Nanobody design against a DUF1488 family protein

The target is a DUF1488 family protein from Rhodospirillales, and the sequence used may be one domain of it. The site is a largely nonpolar helical surface bordered by loops.

Target sequence: MSLQFLGETGVYLPQKDAIRITALTVGAHIGCLATRSALSAIGCSRDDPPRKLVDRFEQNRLLFEIAAMIKYRRSTNPNVSMLLISDEDLKTLEPTPRETTATLPASGAAPRKARRRPAHLR

Starting nanobody: QVQLQESGGGLVQAGGSLRLSCAASERLSRNVFMGWFRQGPGKEREFAAAIYLRDGSTYYADSVKGRFTISRDNDKNTVYLQMNSLKPDDTAVYYCAALRVVRDSPSGIYSTDNYWGQGTQVTVSS

Predicted complex (target, then binder):
Amino acid sequence: MSLQFLGETGVYLPQKDAIRITALTVGAHIGCLATRSALSAIGCSRDDPPRKLVDRFEQNRLLFEIAAMIKYRRSTNPNVSMLLISDEDLKTLEPTPRETTATLPASGAAPRKARRRPAHLR
Amino acid sequence: QVQLQESGGGLVQAGGSLRLSCAASERLSRNVFMGWFRQGPGKEREFAAAIYLRDGSTYYADSVKGRFTISRDNDKNTVYLQMNSLKPDDTAVYYCAALRVVRDSPSGIYSTDNYWGQGTQVTVSS
């Protein structure tokens, strides 16, 4: 089971205090919402205006797409139409203690290429 | 530090097959999402296929599902993309990527460490 993200810019939803993007799976649209807790986990402040929330989300879009793909794959509900991505979902992506001892050195090879253009291809 | 090296690109007629390889210079942690993005002429880079090294689950763009298969050889730190039933629209530079989720310890802020290969050209003639 896989999600295909459309690449559209995330939309801030004031009533949900979240940023939404849309993904497709076999003939269906799924809303993927980065909740306030997830936005805080990537460094957003509660006082940030919507434009700044969207900018921060877009800078971390690959993180959210990964979290959504994995959460969707593990879902037992075939009729899911909306995925909420919280800070707890991001926490599940951290290395475990075993993975930390087997992990390559962090950040030493950060890409030097200019920021990539495609939102869904970052 | 981590270097990704792609191979296996080339010219092929429509309907043909190619197999891409991406070798990592060292063993990757299991919290890595590894796979391929592609960029066609005049187009944005787009996701094609990936495997999550923690559990081996696979993910495909709808445009390639059923035609492309991603696999891995953990002993060689290598992922493979078997591309079948190639179409002219599959013409692109294919980039291997490894996306590791990290948490900055002082701040608690999450991000990804992104490693990219140099790209390998795939050209599908009609």

All structures and binding effects described here are computed, and none has been measured in the laboratory. Numbering runs sequentially along each chain, without an antibody scheme. Each design makes one change to the incumbent, the best nanobody so far.

Val101→Ile, in CDR3, scores above the starting nanobody and becomes the incumbent. Both side chains rest against the target's Leu63 and Leu93, though the binding pose shifts. Isoleucine keeps valine's branched shape and adds a carbon, which probably fills the space between the leucines more fully.

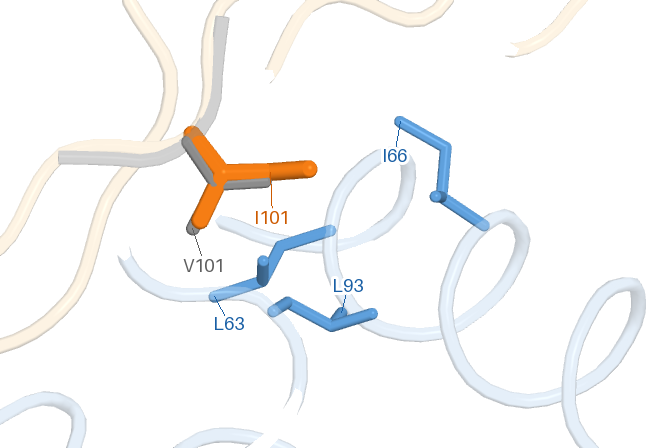
Val101→Ile beside target Leu63, Ile66 and Leu93, with the old side chain in gray, the new one in orange and target residues in blue. Throughout, dashed lines are the polar contacts of just the one model drawn; some don't hold up in repeat predictions, and the text doesn't count them.

With Tyr59→Arg, in CDR2, predicted affinity decreases sharply. The tyrosine lies against target Met69, Ile70 and Arg73. In a shifted pose, arginine instead meets target Phe5 and forms a salt bridge with Glu65, while the binder's Phe33, Tyr52 and Leu99 each lose a nonpolar contact. The salt bridge apparently cannot replace the ring's packing.

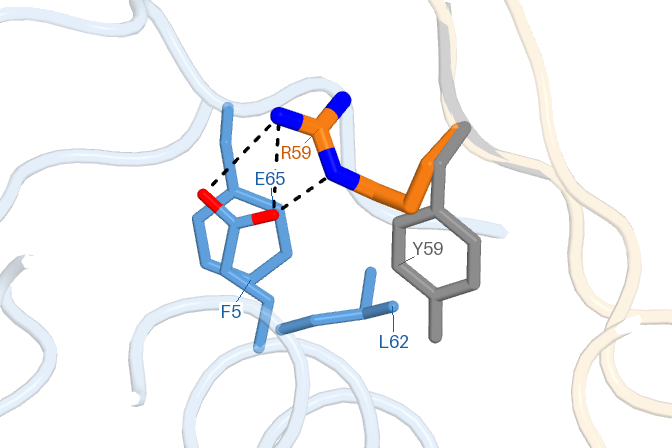
Tyr59→Arg with target Phe5, Leu62 and Glu65, the old binder overlaid on the new pose.

Asn31→Asp, in CDR1, makes the modelled interaction much weaker. Asparagine hydrogen-bonds to the backbone of target Leu93 and touches Pro95; aspartate keeps only the proline contact, and the pose moves. The two are similar in shape, so the likely cause is the exchange of a hydrogen-bond donor for a negative charge near target Glu94.

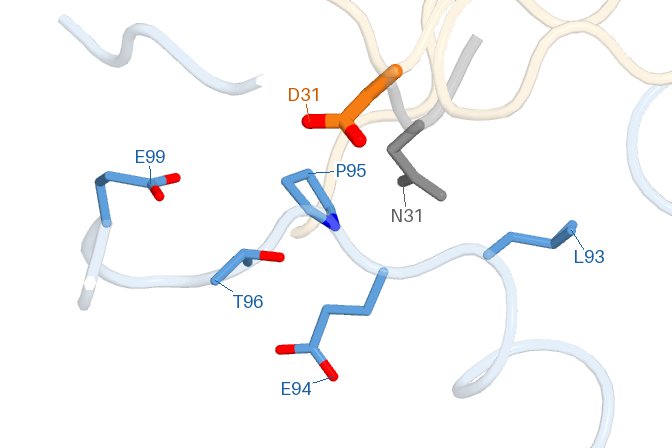
Asn31→Asp with target Leu93, Glu94, Pro95, Thr96 and Glu99.

Asp113→Tyr, in CDR3, scores far below the incumbent. Neither residue makes a lasting contact with the target, so direct contacts do not explain this. The pose shifts, gaining some contacts but separating the binder's Phe33 from target Met69 and its Tyr52 from target Ile70.

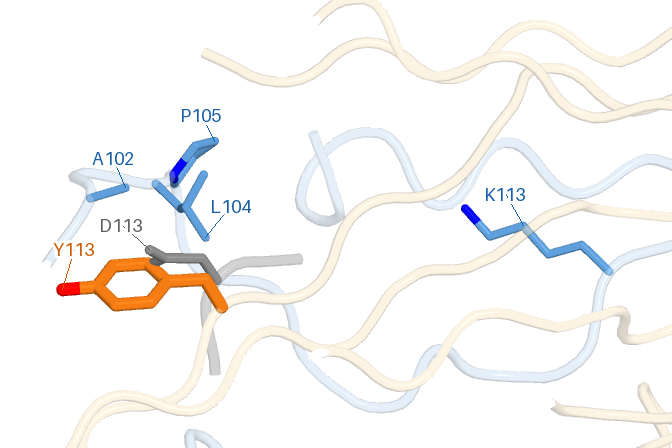
Asp113→Tyr with target Ala102, Leu104, Pro105 and Lys113.

For Tyr110→Ile, also in CDR3, the predicted effect is positive, and the change is kept. Tyrosine touches target Ala41, Leu90, Lys91 and Glu94, and hydrogen-bonds to the glutamate. Isoleucine preserves the backbone-to-backbone hydrogen bond with target Ala41 but, in an adjusted pose, sits against Leu63, Leu90 and Pro95. A compact aliphatic group seems to suit these greasy neighbours. Target Glu94 also switches its salt bridge from the binder's Arg103 to Arg54, and the binder's Asn31 moves from target Pro95 to Thr96.

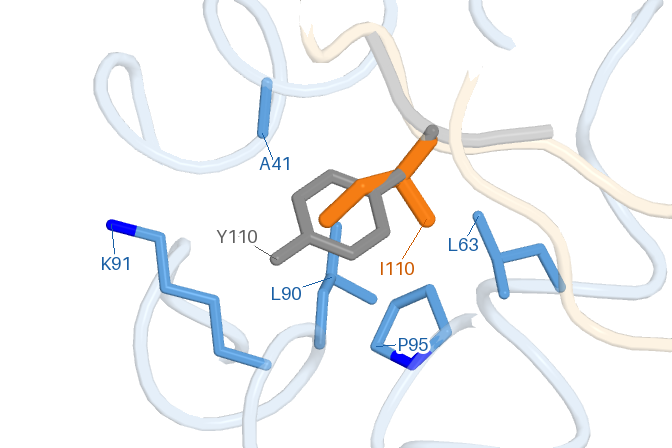
Tyr110→Ile with target Ala41, Leu63, Leu90, Lys91 and Pro95, the old binder overlaid on the new pose.

Phe33→Asn, in CDR1, brings a large decrease in predicted affinity. The phenyl ring covers target Ile66 and Met69, whereas asparagine only grazes Leu93. The pose shifts, and the salt bridge from the binder's Arg54 is lost. A small polar amide is probably a poor cover for this hydrophobic patch.

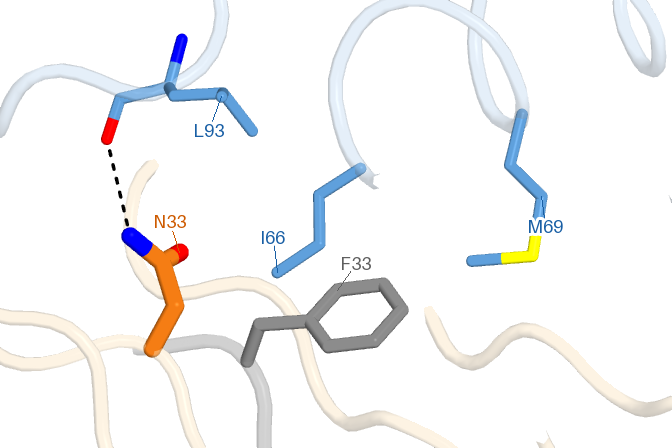
Phe33→Asn with target Ile66, Met69 and Leu93.

Tyr52→Trp, in CDR2, makes the modelled interaction stronger and is carried forward. Tyrosine touches target Ile70 and hydrogen-bonds to the backbone of Leu93. Tryptophan gives up that bond but packs against both residues, suggesting that a broader ring is worth more here than the hydroxyl. Elsewhere, the binder's Arg45 gains contact with target Arg122, and its Asn31 loses a hydrogen bond to the backbone of target Glu94.

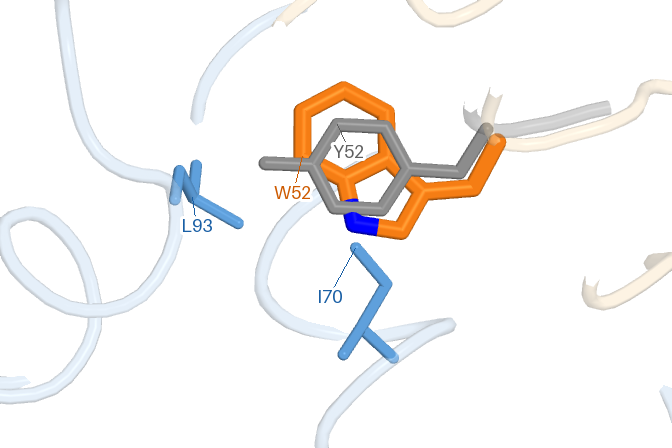
Tyr52→Trp with target Ile70 and Leu93.

Asn114→Tyr, in CDR3, has a strongly negative predicted effect. Asparagine only brushes target Leu62, and tyrosine packs against it more fully. Other contacts form too, but the binder's Phe33 loses target Met69, and its framework residues Arg45 and Glu46 lose target Arg122 and Gln4, respectively. The local gain may come at the expense of the wider fit.

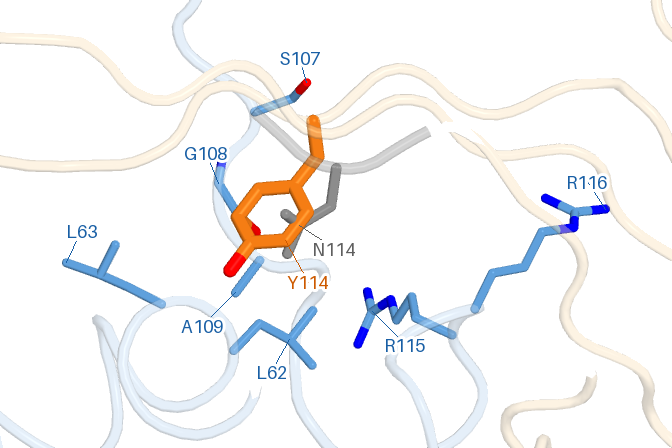
Asn114→Tyr with nearby target residues including Leu62, Leu63, Arg115 and Arg116.

Ile110→Pro scores far below the incumbent. Isoleucine supplies contacts with target Leu63, Leu90 and Pro95 and the backbone bond to Ala41, while the proline variant cannot be placed reliably on the target. Proline lacks a backbone NH and restricts the chain's angles, either of which could disrupt this part of CDR3.

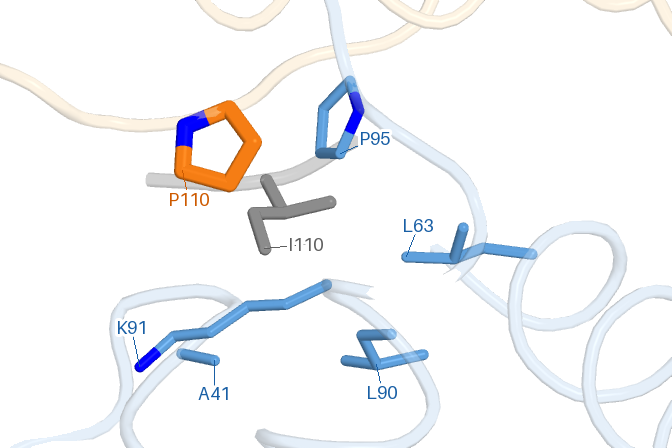
Ile110→Pro with target Ala41, Leu63, Leu90, Lys91 and Pro95, the variant overlaid on the earlier design's pose.

With Asn114→Ser, the modelled interaction gets much weaker. The light touch on target Leu62 disappears and the pose shifts, taking the binder's Asn31 off target Thr96 and its Phe33 off target Met69. Since both a larger and a smaller residue fare badly, asparagine may help shape the loop, though the contacts do not establish this.

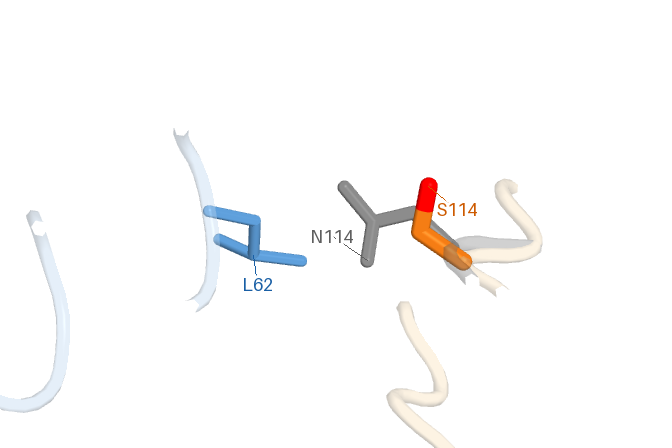
Asn114→Ser with target Leu62, the old binder overlaid on the new pose.

Phe33→Glu decreases predicted affinity by a wide margin. No dependable pose emerges, so the glutamate's contacts are unknown. Placing a carboxylate where the ring meets target Ile66 and Met69 would probably be costly, and the result agrees with the asparagine variant in favoring a nonpolar side chain.

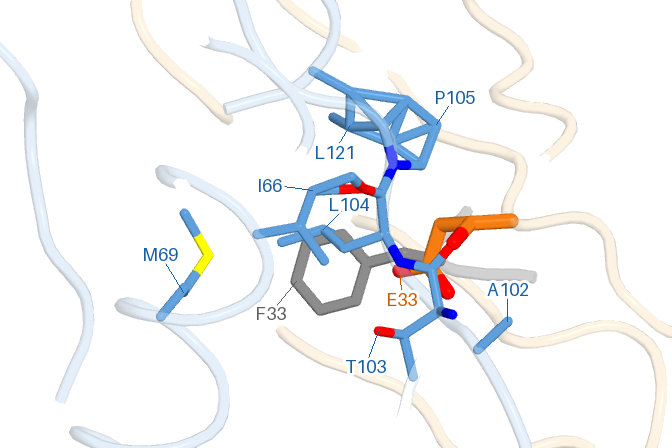
Phe33→Glu with nearby target residues including Ile66, Met69, Leu104 and Leu121.

The predicted effect of Trp52→Leu is strongly negative. Tryptophan spans target Ile70 and Leu93, but leucine loses Ile70 and only skims Thr92 and Leu93. The pose shifts, and the binder's Asn31 and Phe33 lose contacts as well. Tryptophan, tyrosine and leucine fall in order of size, which suggests that this position needs a broad ring as well as hydrophobicity.

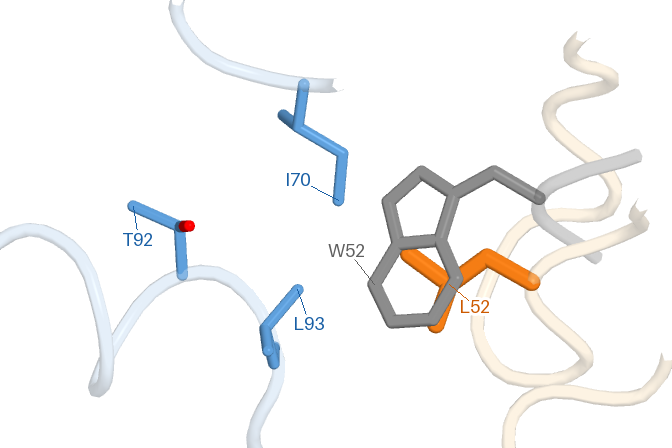
Trp52→Leu with target Ile70, Thr92 and Leu93.

Ile110→Thr scores below the incumbent. Threonine retains the backbone bond to target Ala41 and the contact with Leu63, but in the altered pose it no longer reaches Leu90 or Pro95. It is branched like isoleucine yet shorter and polar, so it likely fills this nonpolar space less well.

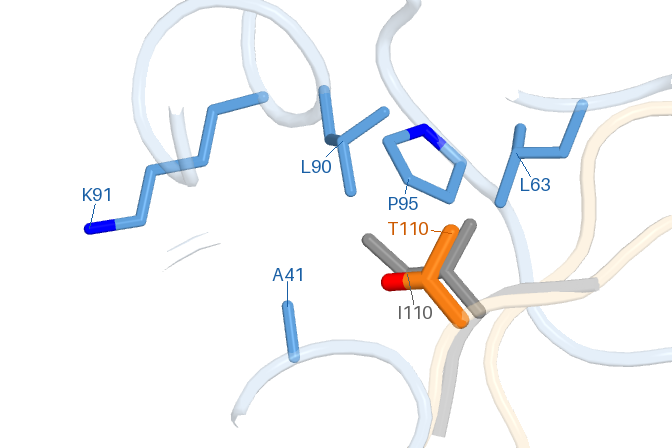
Ile110→Thr with target Ala41, Leu63, Leu90, Lys91 and Pro95.

Gly108→Val, in CDR3, makes the modelled interaction far weaker. Glycine makes only glancing contact with target Ala41, and with valine the binder's placement becomes uncertain. There may be no room for a side chain, or the loop may need backbone angles that glycine adopts easily and valine does not.

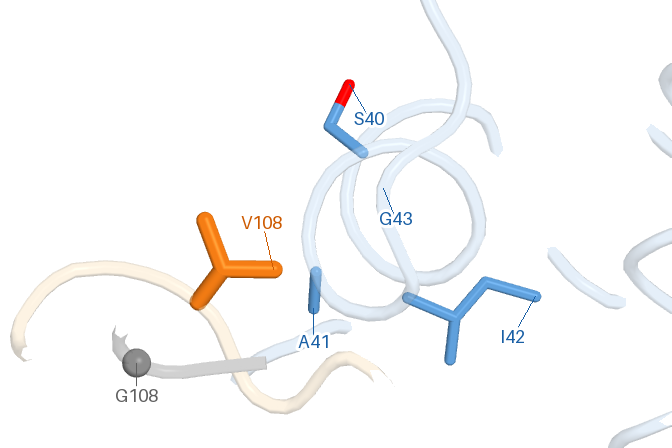
Gly108→Val with target Ser40, Ala41, Ile42 and Gly43.

Ser57→Asp, in CDR2, leaves predicted affinity about the same, and serine stays. Both residues touch target Arg73, and aspartate adds a salt bridge to it. The attraction may be offset by the cost of stripping water from the charged groups.

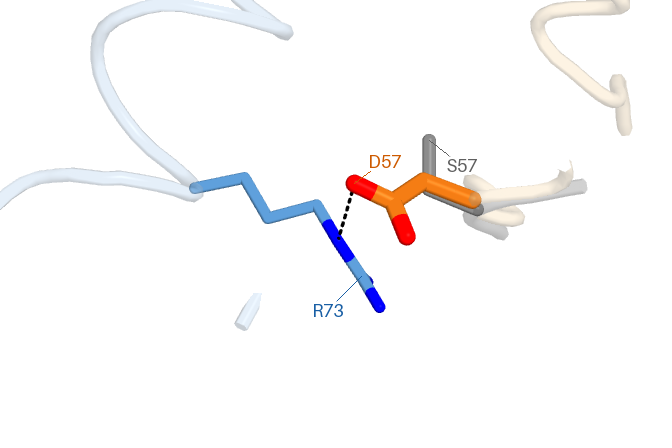
Ser57→Asp with target Arg73.

Asn114→Met scores far below the incumbent. Methionine packs against target Leu62 more than asparagine does, but the pose shifts and the binder's Phe37 loses its own contact with that leucine. As with tyrosine and serine here, the binder's Phe33 parts from target Met69. This recurring loss suggests that position 114 acts indirectly, through how the nanobody sits.

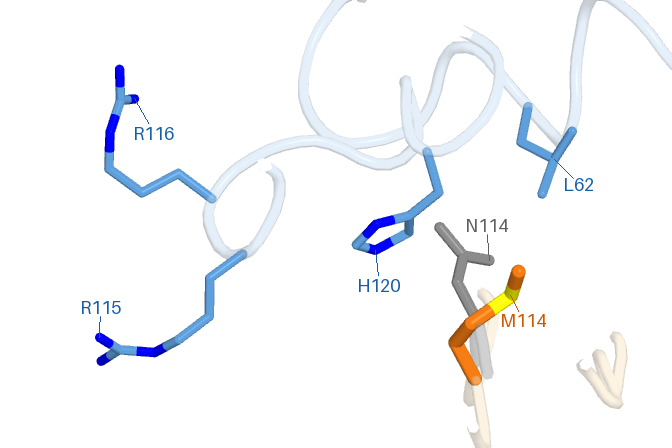
Asn114→Met with target Leu62, Arg115, Arg116 and His120.

With Ser111→Arg, in CDR3, predicted affinity decreases. Serine hydrogen-bonds to target Arg98, while arginine, in a shifted pose, only brushes Asn60 and Leu63. The binder's Asn31 also loses target Thr96. A long positive side chain is plausibly a poor substitute for a small hydroxyl next to a target arginine.

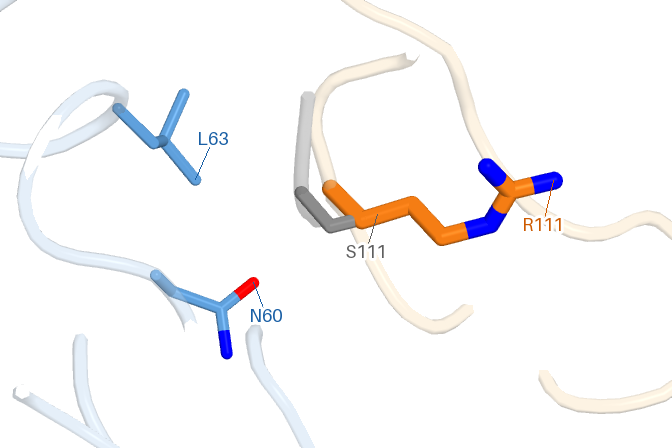
Ser111→Arg with target Asn60 and Leu63, the old binder overlaid on the new pose.

The best design overall combines Val101→Ile, Tyr110→Ile and Tyr52→Trp. It scores far above the starting nanobody, and its interface is predicted with confidence.

Final nanobody: QVQLQESGGGLVQAGGSLRLSCAASERLSRNVFMGWFRQGPGKEREFAAAIWLRDGSTYYADSVKGRFTISRDNDKNTVYLQMNSLKPDDTAVYYCAALRIVRDSPSGIISTDNYWGQGTQVTVSS

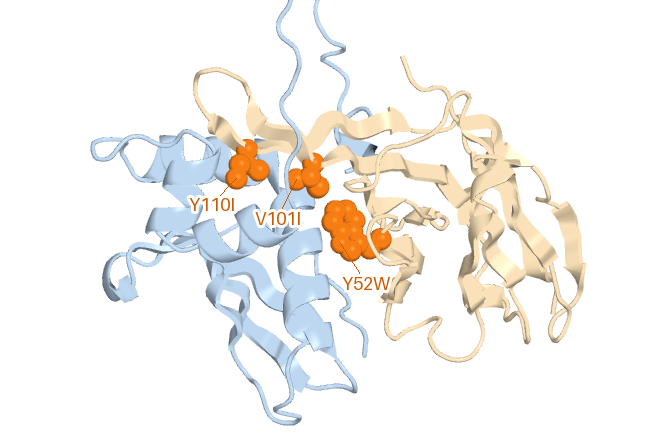
The final complex, with the target in pale blue, the binder in pale orange and the side chains that differ from the start as orange spheres.

Against this target, the predictions favor close nonpolar packing. On the binder, Phe33, Trp52 and Tyr59 provide rings that together cover target Ile66, Met69, Ile70 and Leu93. Binder positions 101 and 110 do best with isoleucine among the residues tried, meeting target Leu63, Leu90, Leu93 and Pro95, with position 110 also bonding through its backbone to target Ala41. The binder's Phe37 and Leu99 cover target Leu62, although neither is varied.

Around this core, the predictions favor keeping the binder's neutral Asn31 beside target Thr96 and its small Ser111 beside target Arg98, along with Gly108, Asp113 and Asn114, which may support the shape of CDR3. Position 57 accepts serine or aspartate. They argue against replacing the rings at 33, 52 and 59 with polar, charged or smaller groups, against proline or threonine at 110, and against gaining a salt bridge or a local contact at the cost of the surrounding packing.